A nanobody against a LuxR family regulator

An isoleucine near the end of a helix is the landmark of this site, touched by both CDR1 and CDR2 of the starting nanobody. It belongs to the target, a LuxR family transcriptional regulator from Pseudomonadota, whose sequence here may be one domain of the protein.

Target sequence: MNELAERPLFLNLSSPLSLREREVLRWSAQGKTSYEIGIILGLTERTINFHIAKSIMKLDASNKTHAVVKAVLLGLIVFA

Starting nanobody: QVQLVESGGGSVQAGGSLRLSCAASGSINIINSMGWYRQAPGKQRELVAAINRDGLIVYADFVKGRFTISRDNAKNTVYLQMNSLKPEDTAVYYCKAIQDGDPNGDDFETYWGQGTQVTVSS

Modelled complex:
Amino acid sequence: MNELAERPLFLNLSSPLSLREREVLRWSAQGKTSYEIGIILGLTERTINFHIAKSIMKLDASNKTHAVVKAVLLGLIVFA
Amino acid sequence: QVQLVESGGGSVQAGGSLRLSCAASGSINIINSMGWYRQAPGKQRELVAAINRDGLIVYADFVKGRFTISRDNAKNTVYLQMNSLKPEDTAVYYCKAIQDGDPNGDDFETYWGQGTQVTVSS
């Protein structure tokens, strides 16, 4: 059994943000706090903050505002 | 499969009141959040209010105390009491529900109602 196929060749560079991360940033772009986003999505505030922190890291951003702007510019979320 | 049915829409004069209801039925598990959204012609759908299963609430800024969301968990029903209605509140009002889908924690199921028309004349 040979499971050592080269991982880089099957590694698909899909969206850097998960569906949950994109949804959280979209609400953030509309000015909602993590507390409010938790209520809207039926998740805890802590879970929302976790997704924001992951988004900041994945986008190499300095903070939430910067991550939101980067996500819009990259087409990962739509700002209305 | 969850179905959401809105009721209570209609026409009122400015300053009037309406009470919207939305009942969820079907294969209900745990509905973590319910909410009301509205869409006027030519505009994007926007949040009006949301309530989670613990009874915590978010209102849009334009509500300014005029609307009250509430939830009856036993009936899987969400309500929107709309007071002091203005012509700018004219829109189709949609109910939304979010249910746990995947017990592994990263998935949820979003359901929308078909909408109920609210018309506020001056």

Every structure and every judgment of binding below comes from computed predictions, with nothing measured. Numbering runs sequentially along each chain and follows no antibody scheme.

The landmark is the target's Ile39, in a stretch that continues through Ile40, Leu41 and Gly42. The nanobody's framework residues Tyr37 and Leu47 rest against the target's Trp27, while CDR3 reaches Leu41 and Arg20. All substitutions are in the nanobody, and each step is built on and compared with the running best, initially the starting design.

Step 1. Asp100Asn removes a negative charge from CDR3, at a residue with no consistent contact with the target. Predicted binding is essentially unchanged, and the substitution is not kept. The asparagine does form a hydrogen bond to the backbone of the target's Gly42, but this appears to add little here.

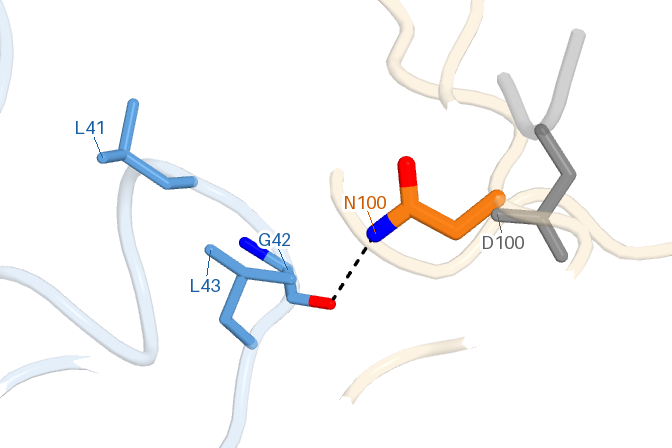
Asp100Asn near the target's Leu41, Gly42 and Leu43, with the old side chain gray, the new one orange and target residues blue. These views use one predicted model apiece and draw its polar contacts as dashes; the text counts only contacts that most of the models share.

Step 2. Asn32Ser/Ile51Trp/Asp106Arg/Asp107Trp alters all three CDRs. Asn32 lies against the target's Gly42 and Ile51 grazes Ile39, while Asp106 hydrogen-bonds through its backbone to Arg20 and Asp107 brushes the same arginine. The result is a large predicted loss, and the variant is dropped. It has no reliable placement on the target. The added bulk or the loss of negative charge near Arg20 could be responsible, but the substitutions cannot be separated.

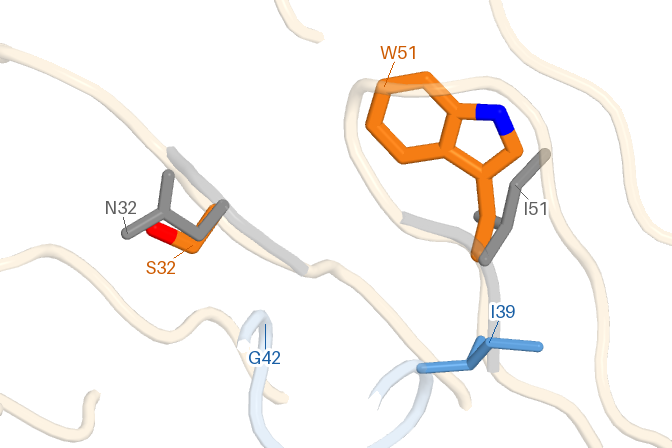
Asn32Ser and Ile51Trp, overlaid on the earlier pose beside the target's Ile39 and Gly42.

Step 3. Ile51Phe puts an aromatic ring at the CDR2 position that only grazes the target's Ile39. This variant is expected to be a much weaker binder and is set aside. No convincing complex emerges. In nanobodies this side chain usually points inward beneath CDR2, so a ring may distort the loop, which could also apply to the tryptophan in step 2.

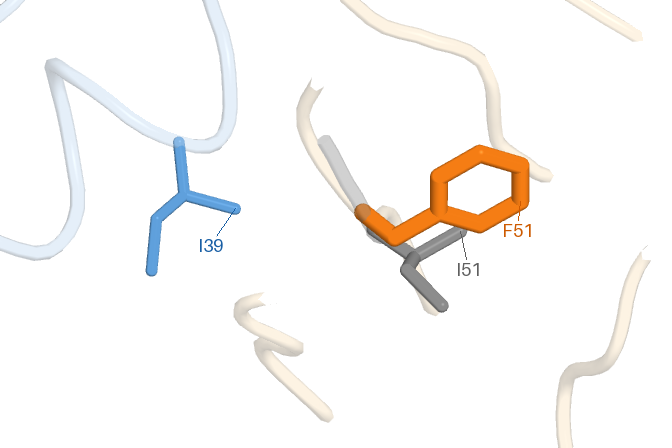
Ile51Phe beside the target's Ile39.

Step 4. Leu56Lys introduces a charge in CDR2, where the leucine lies against the target's Tyr35 and Ile39. This brings a predicted gain, and the variant becomes the running best. The lysine keeps the Ile39 contact and gives up Tyr35, so the contacts do not explain the improvement. Its aliphatic stem may cover the isoleucine while its charged tip stays in water.

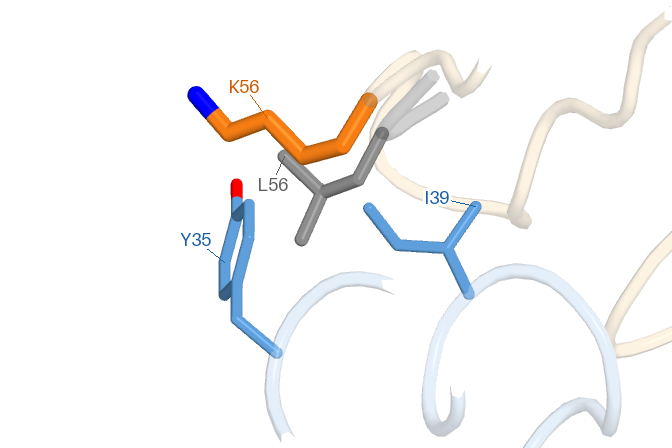
Leu56Lys with the target's Tyr35 and Ile39.

Step 5. Ile51Thr/Val58Ala/Asp106Gly/Phe108Leu makes four side chains smaller. Ile51 skims the target's Ile39, Val58 now meets Glu36, Ile39 and Ile40, and Asp106 and Phe108 both engage Arg20. The prediction is about level, so the running best stands. Thr51 still skims Ile39, Ala58 loses Ile40, Gly106 has no lasting contact, and Leu108 turns to Leu43. These positions seem to accept trimming, though opposing effects could be cancelling.

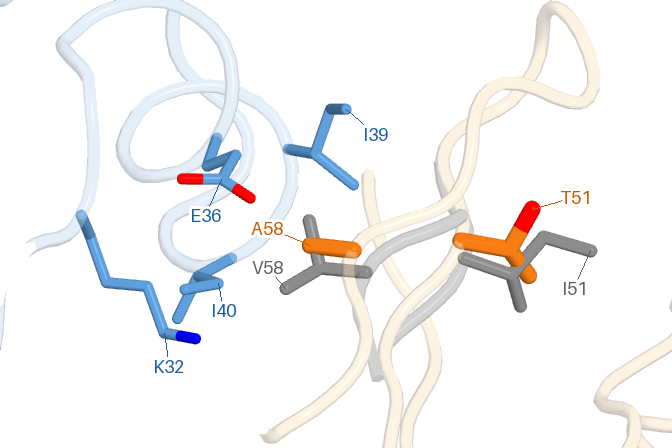
Val58Ala and Ile51Thr with the target's Lys32, Glu36, Ile39 and Ile40.

Step 6. Asn52Val replaces a polar CDR2 residue that sits against the target's Ile39. A large predicted loss follows, and Asn52 stays. The variant cannot be positioned with any certainty. Valine might seem a natural partner for isoleucine, but it branches close to the backbone and lacks the amide, which may help hold CDR2 in shape.

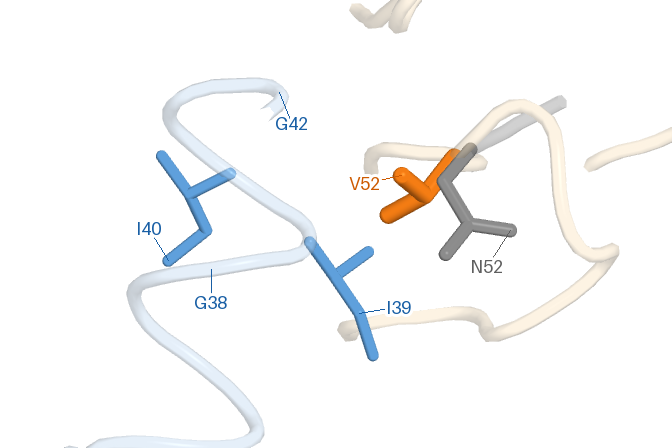
Asn52Val, overlaid on the earlier pose near the target's Gly38, Ile39, Ile40 and Gly42.

Step 7. Asn52Trp/Lys56Ile/Asp107Glu/Phe108Trp changes two residues that rest on the target's Ile39, Asn52 and Lys56, and two beside Arg20, which Asp107 brushes and Phe108 leans on. The combination is expected to be a far weaker binder and is discarded. Again there is no dependable pose. Losing Asn52 is a plausible cause given step 6, but this variant says little about any one substitution.

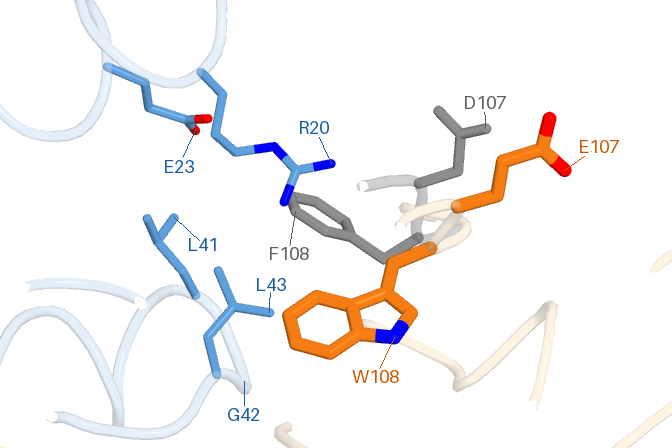
Phe108Trp and Asp107Glu, overlaid on the earlier pose with the target's Arg20, Glu23, Leu41 and Leu43.

Step 8. Ser33Asp changes the CDR1 serine that hydrogen-bonds to the backbone of the target's Ile39 and Ile40. The predicted loss is large, so the serine remains. No trustworthy binding arrangement is found. Backbone carbonyls at the end of a helix welcome a hydrogen-bond donor such as a hydroxyl, whereas a carboxylate cannot donate and is probably repelled.

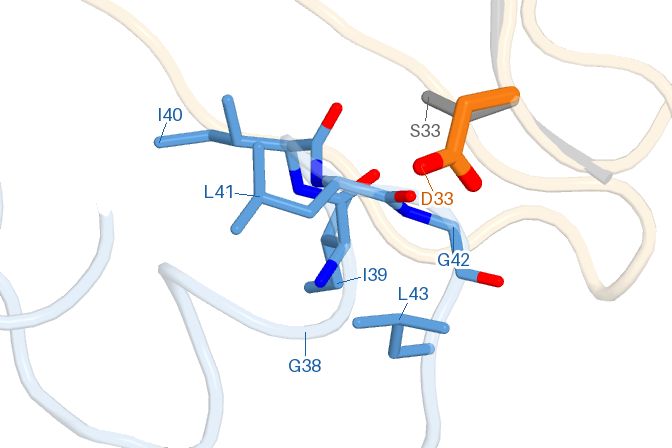
Ser33Asp, overlaid on the earlier pose against the target's Gly38 through Leu43.

Step 9. Phe108Trp, on its own, enlarges the CDR3 ring that leans on the target's Arg20. The variant is expected to be a stronger binder and takes over as the running best. Trp108 lies against Arg20, Leu41 and Leu43, hydrogen-bonds to Glu23, and bonds through its backbone to Arg20. The indole probably suits this mixed surface by offering both a broad face and an NH donor. It is therefore unlikely to be the trouble in step 7.

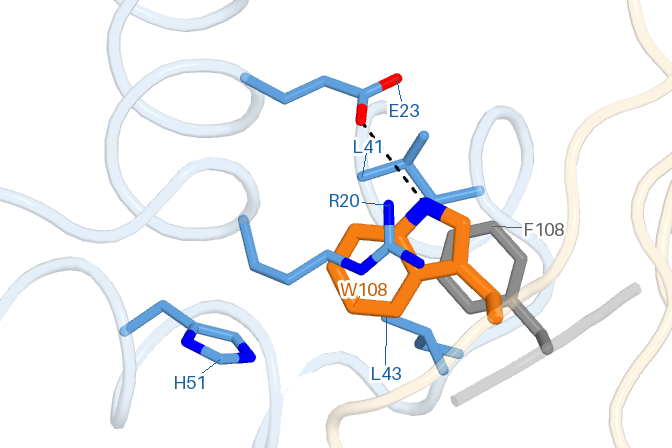
Phe108Trp among the target's Arg20, Glu23, Leu41, Leu43 and His51.

Step 10. Ile57Thr makes a CDR2 residue smaller and more polar at a position that scarcely reaches the target's Ile39. There is no appreciable predicted change, and the running best is unaltered. The threonine makes the same glancing contact, suggesting that this side chain matters little to the interface.

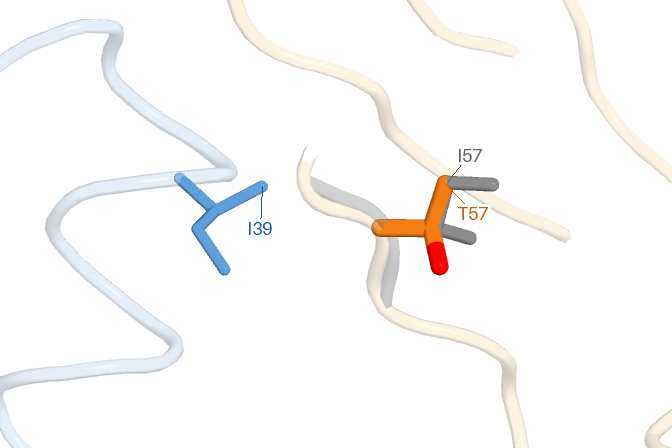
Ile57Thr next to the target's Ile39.

Step 11. Ser33Asp/Ala50Met/Lys56Tyr/Glu109Lys involves the serine bonded to the target's backbone, the alanine against Ile40, the lysine against Ile39 and a glutamate on the fringe of Arg20. Together they give a large predicted loss and are not kept. The complex has no well-defined geometry. Ser33Asp does comparable damage alone in step 8, so the other three cannot be judged.

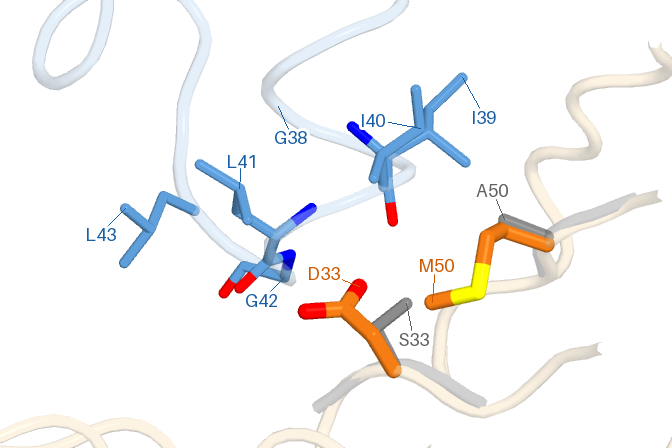
Ser33Asp and Ala50Met, overlaid on the earlier pose against the target's Gly38 through Leu43.

Step 12. Asp100Asn returns, now alongside Trp108, with the aspartate still lacking a stable partner on the target. Binding is expected to stay much the same, and the substitution is not adopted. Asn100 only brushes the target's Gly42 and Leu43, while Trp108 adds a close contact with Glu23. The amide appears too loosely engaged to matter.

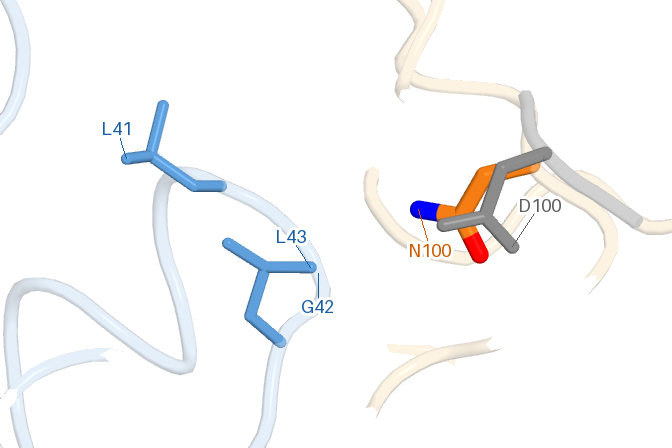
Asp100Asn near the target's Leu41, Gly42 and Leu43.

Step 13. Asn104Asp adds a negative charge to a CDR3 residue that just reaches the target's Thr47. It yields neither a predicted gain nor a loss, and Asn104 is retained. The aspartate makes no persistent contact, and the faint one it gives up was probably worth little.

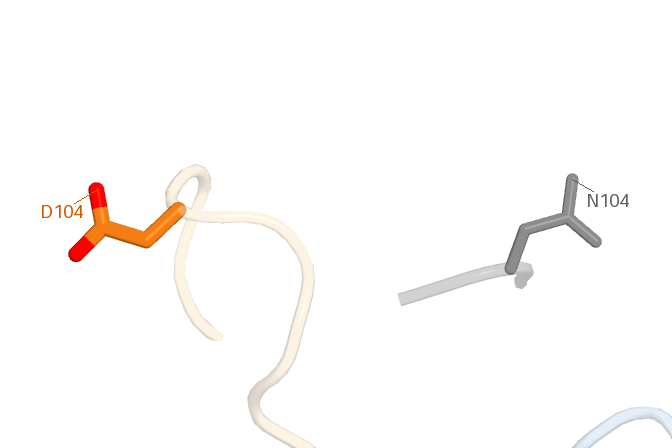
Asn104Asp, with the earlier nanobody overlaid on the new pose and no target residue close enough to draw.

Step 14. Trp108Tyr exchanges the indole that covers the target's Arg20, Leu41 and Leu43 and hydrogen-bonds to Arg20 and Glu23. Predicted binding holds about even, and the running best keeps Trp108. Tyrosine loses Leu41 but still meets Arg20 and Leu43, preserves the backbone and Glu23 hydrogen bonds, and adds another to Arg20. An aromatic ring bearing a donor seems to be the useful common feature, one that phenylalanine and leucine lack.

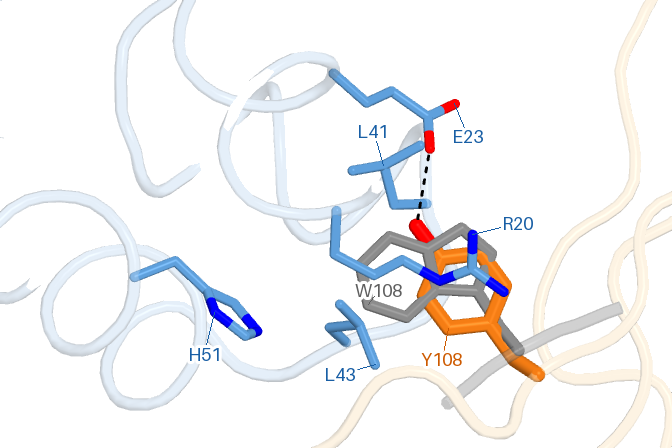
Trp108Tyr among the target's Arg20, Glu23, Leu41, Leu43 and His51.

Step 15. Ile98Val shortens the CDR3 side chain resting on the target's Leu41. The variant is expected to bind about as well and is not carried forward. Valine keeps the Leu41 contact, so the extra carbon of isoleucine appears dispensable.

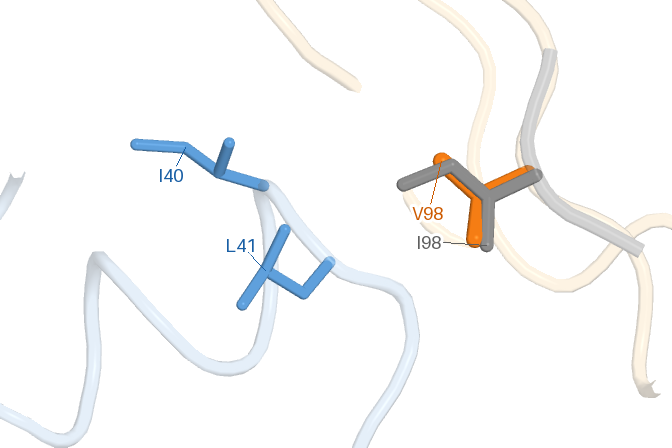
Ile98Val beside the target's Ile40 and Leu41.

Step 16. Ile57Thr/Gln99Lys/Asp100Asn/Gly101Leu pairs the CDR2 residue that grazes the target's Ile39 with three consecutive CDR3 residues that have no regular target contact. The outcome is a predicted gain, and all four enter the running best. The pose shifts, and Asn100 now hydrogen-bonds to Arg20 and the backbone of Leu41 and Gly42 while lying against Leu43. The nanobody's Asn104 and Gly105 form backbone hydrogen bonds to the target's His51 and Arg20, respectively. Trp108 picks up Leu19 but loses Leu41 and its backbone bond to Arg20, and framework Tyr37 leaves Trp27. Thr57 still only grazes Ile39, and Lys99 and Leu101 make no lasting contact. Since Ile57Thr and Asp100Asn are each neutral alone, the neighbors may reshape CDR3 and bring the amide into position, but no single substitution can take the credit.

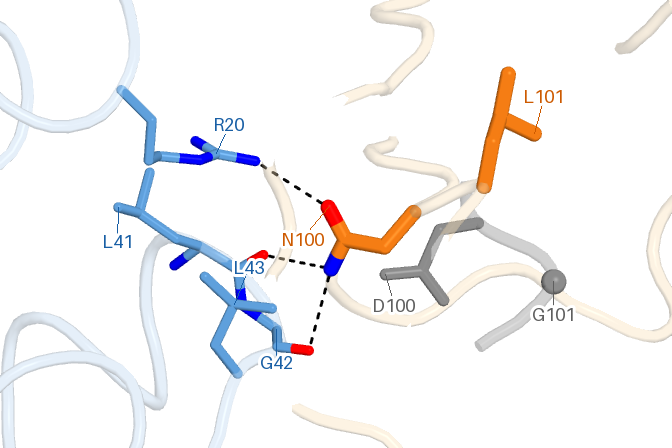
Asp100Asn and Gly101Leu with the target's Arg20, Leu41, Gly42 and Leu43.

Step 17. Asp106Arg reverses the charge of a CDR3 residue that now only skirts the target's Ser18, Arg20 and His51. The predicted effect is negligible, and Asp106 stays. The arginine retains just a light touch on His51, so in this pose the position seems too peripheral for its charge to count.

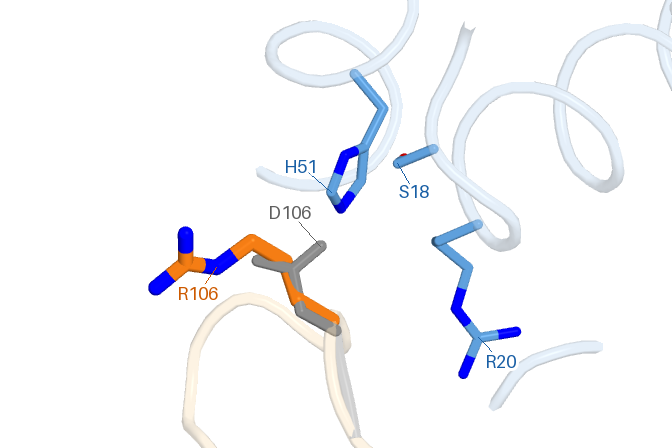
Asp106Arg near the target's Ser18, Arg20 and His51.

Step 18. Ser33Thr adds a methyl group to the residue bonded to the backbone of the target's Ile39 and Ile40. The variant is expected to be neither a stronger nor a weaker binder, and the serine is kept. Threonine holds the Ile39 bond, loses the one to Ile40 and settles against Leu41 and Gly42. Set beside the aspartate of step 8, this suggests that a small, neutral hydroxyl donor is what the position needs.

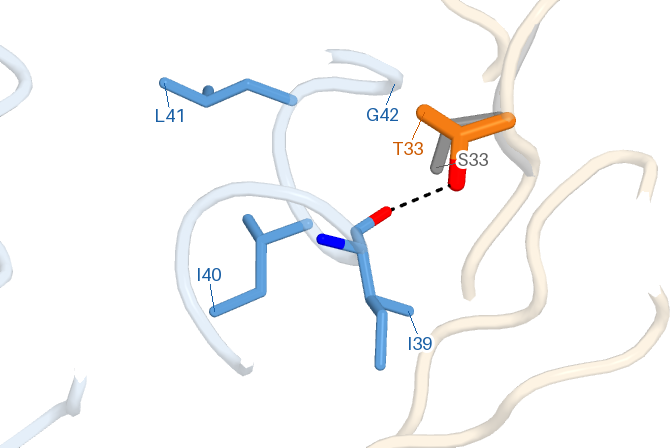
Ser33Thr with the target's Ile39, Ile40, Leu41 and Gly42, the earlier nanobody overlaid on the new pose.

Step 19. Ile98Thr places a polar side chain where isoleucine rests on the target's Leu41. Predicted binding remains comparable, leaving the running best as it is. Threonine makes only slight contact with Ile40 and Leu41, which, together with the valine result, suggests that tight hydrophobic contact here is optional.

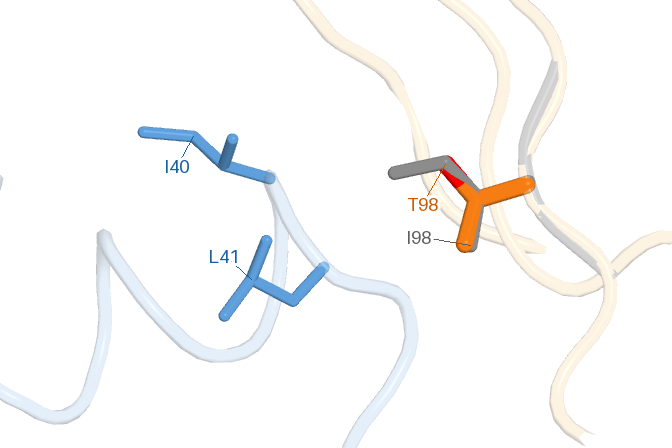
Ile98Thr beside the target's Ile40 and Leu41.

The best design overall comes from step 16 and carries Leu56Lys/Ile57Thr/Gln99Lys/Asp100Asn/Gly101Leu/Phe108Trp. Its interface is predicted with confidence, and it is expected to be a much stronger binder than the starting nanobody.

Final nanobody: QVQLVESGGGSVQAGGSLRLSCAASGSINIINSMGWYRQAPGKQRELVAAINRDGKTVYADFVKGRFTISRDNAKNTVYLQMNSLKPEDTAVYYCKAIKNLDPNGDDWETYWGQGTQVTVSS

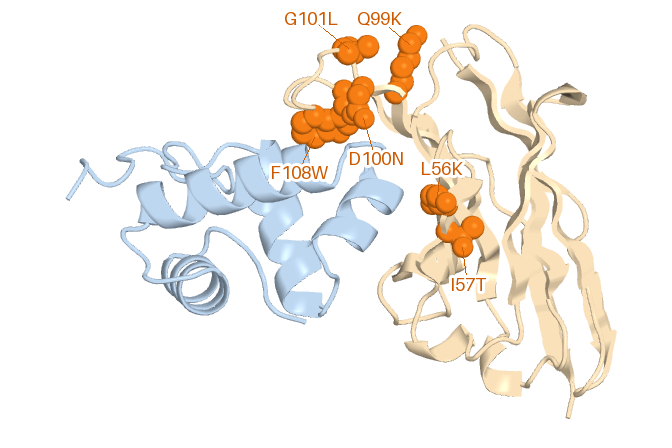
The whole final complex, with the target pale blue, the nanobody pale orange and the side chains that differ from the start as orange spheres.

For this target, the predictions favor a close fit around the helix end at Ile39 and Ile40. On the nanobody, that means serine or threonine at position 33 to bond with the target's backbone, and asparagine at 52. Asn32, Leu47, Ala50 and Val58 complete the surface, and lysine is preferred to leucine at 56.

In CDR3, the predictions favor an aromatic residue with a hydrogen-bond donor at 108, beside the target's Arg20. Tryptophan serves, and tyrosine matches it in the earlier pose. They also favor Asn100 bridging Arg20 and the Leu41 and Gly42 backbone, though a gain appears only in company with Thr57, Lys99 and Leu101. Backbone bonds from Asn104 and Gly105 help seat that loop, while positions 57, 98 and 106 tolerate the alternatives tried.

The clearest things to avoid, on these predictions, are aspartate at 33, valine in place of Asn52, and a bulky aromatic ring at 51, even though that residue hardly touches the target.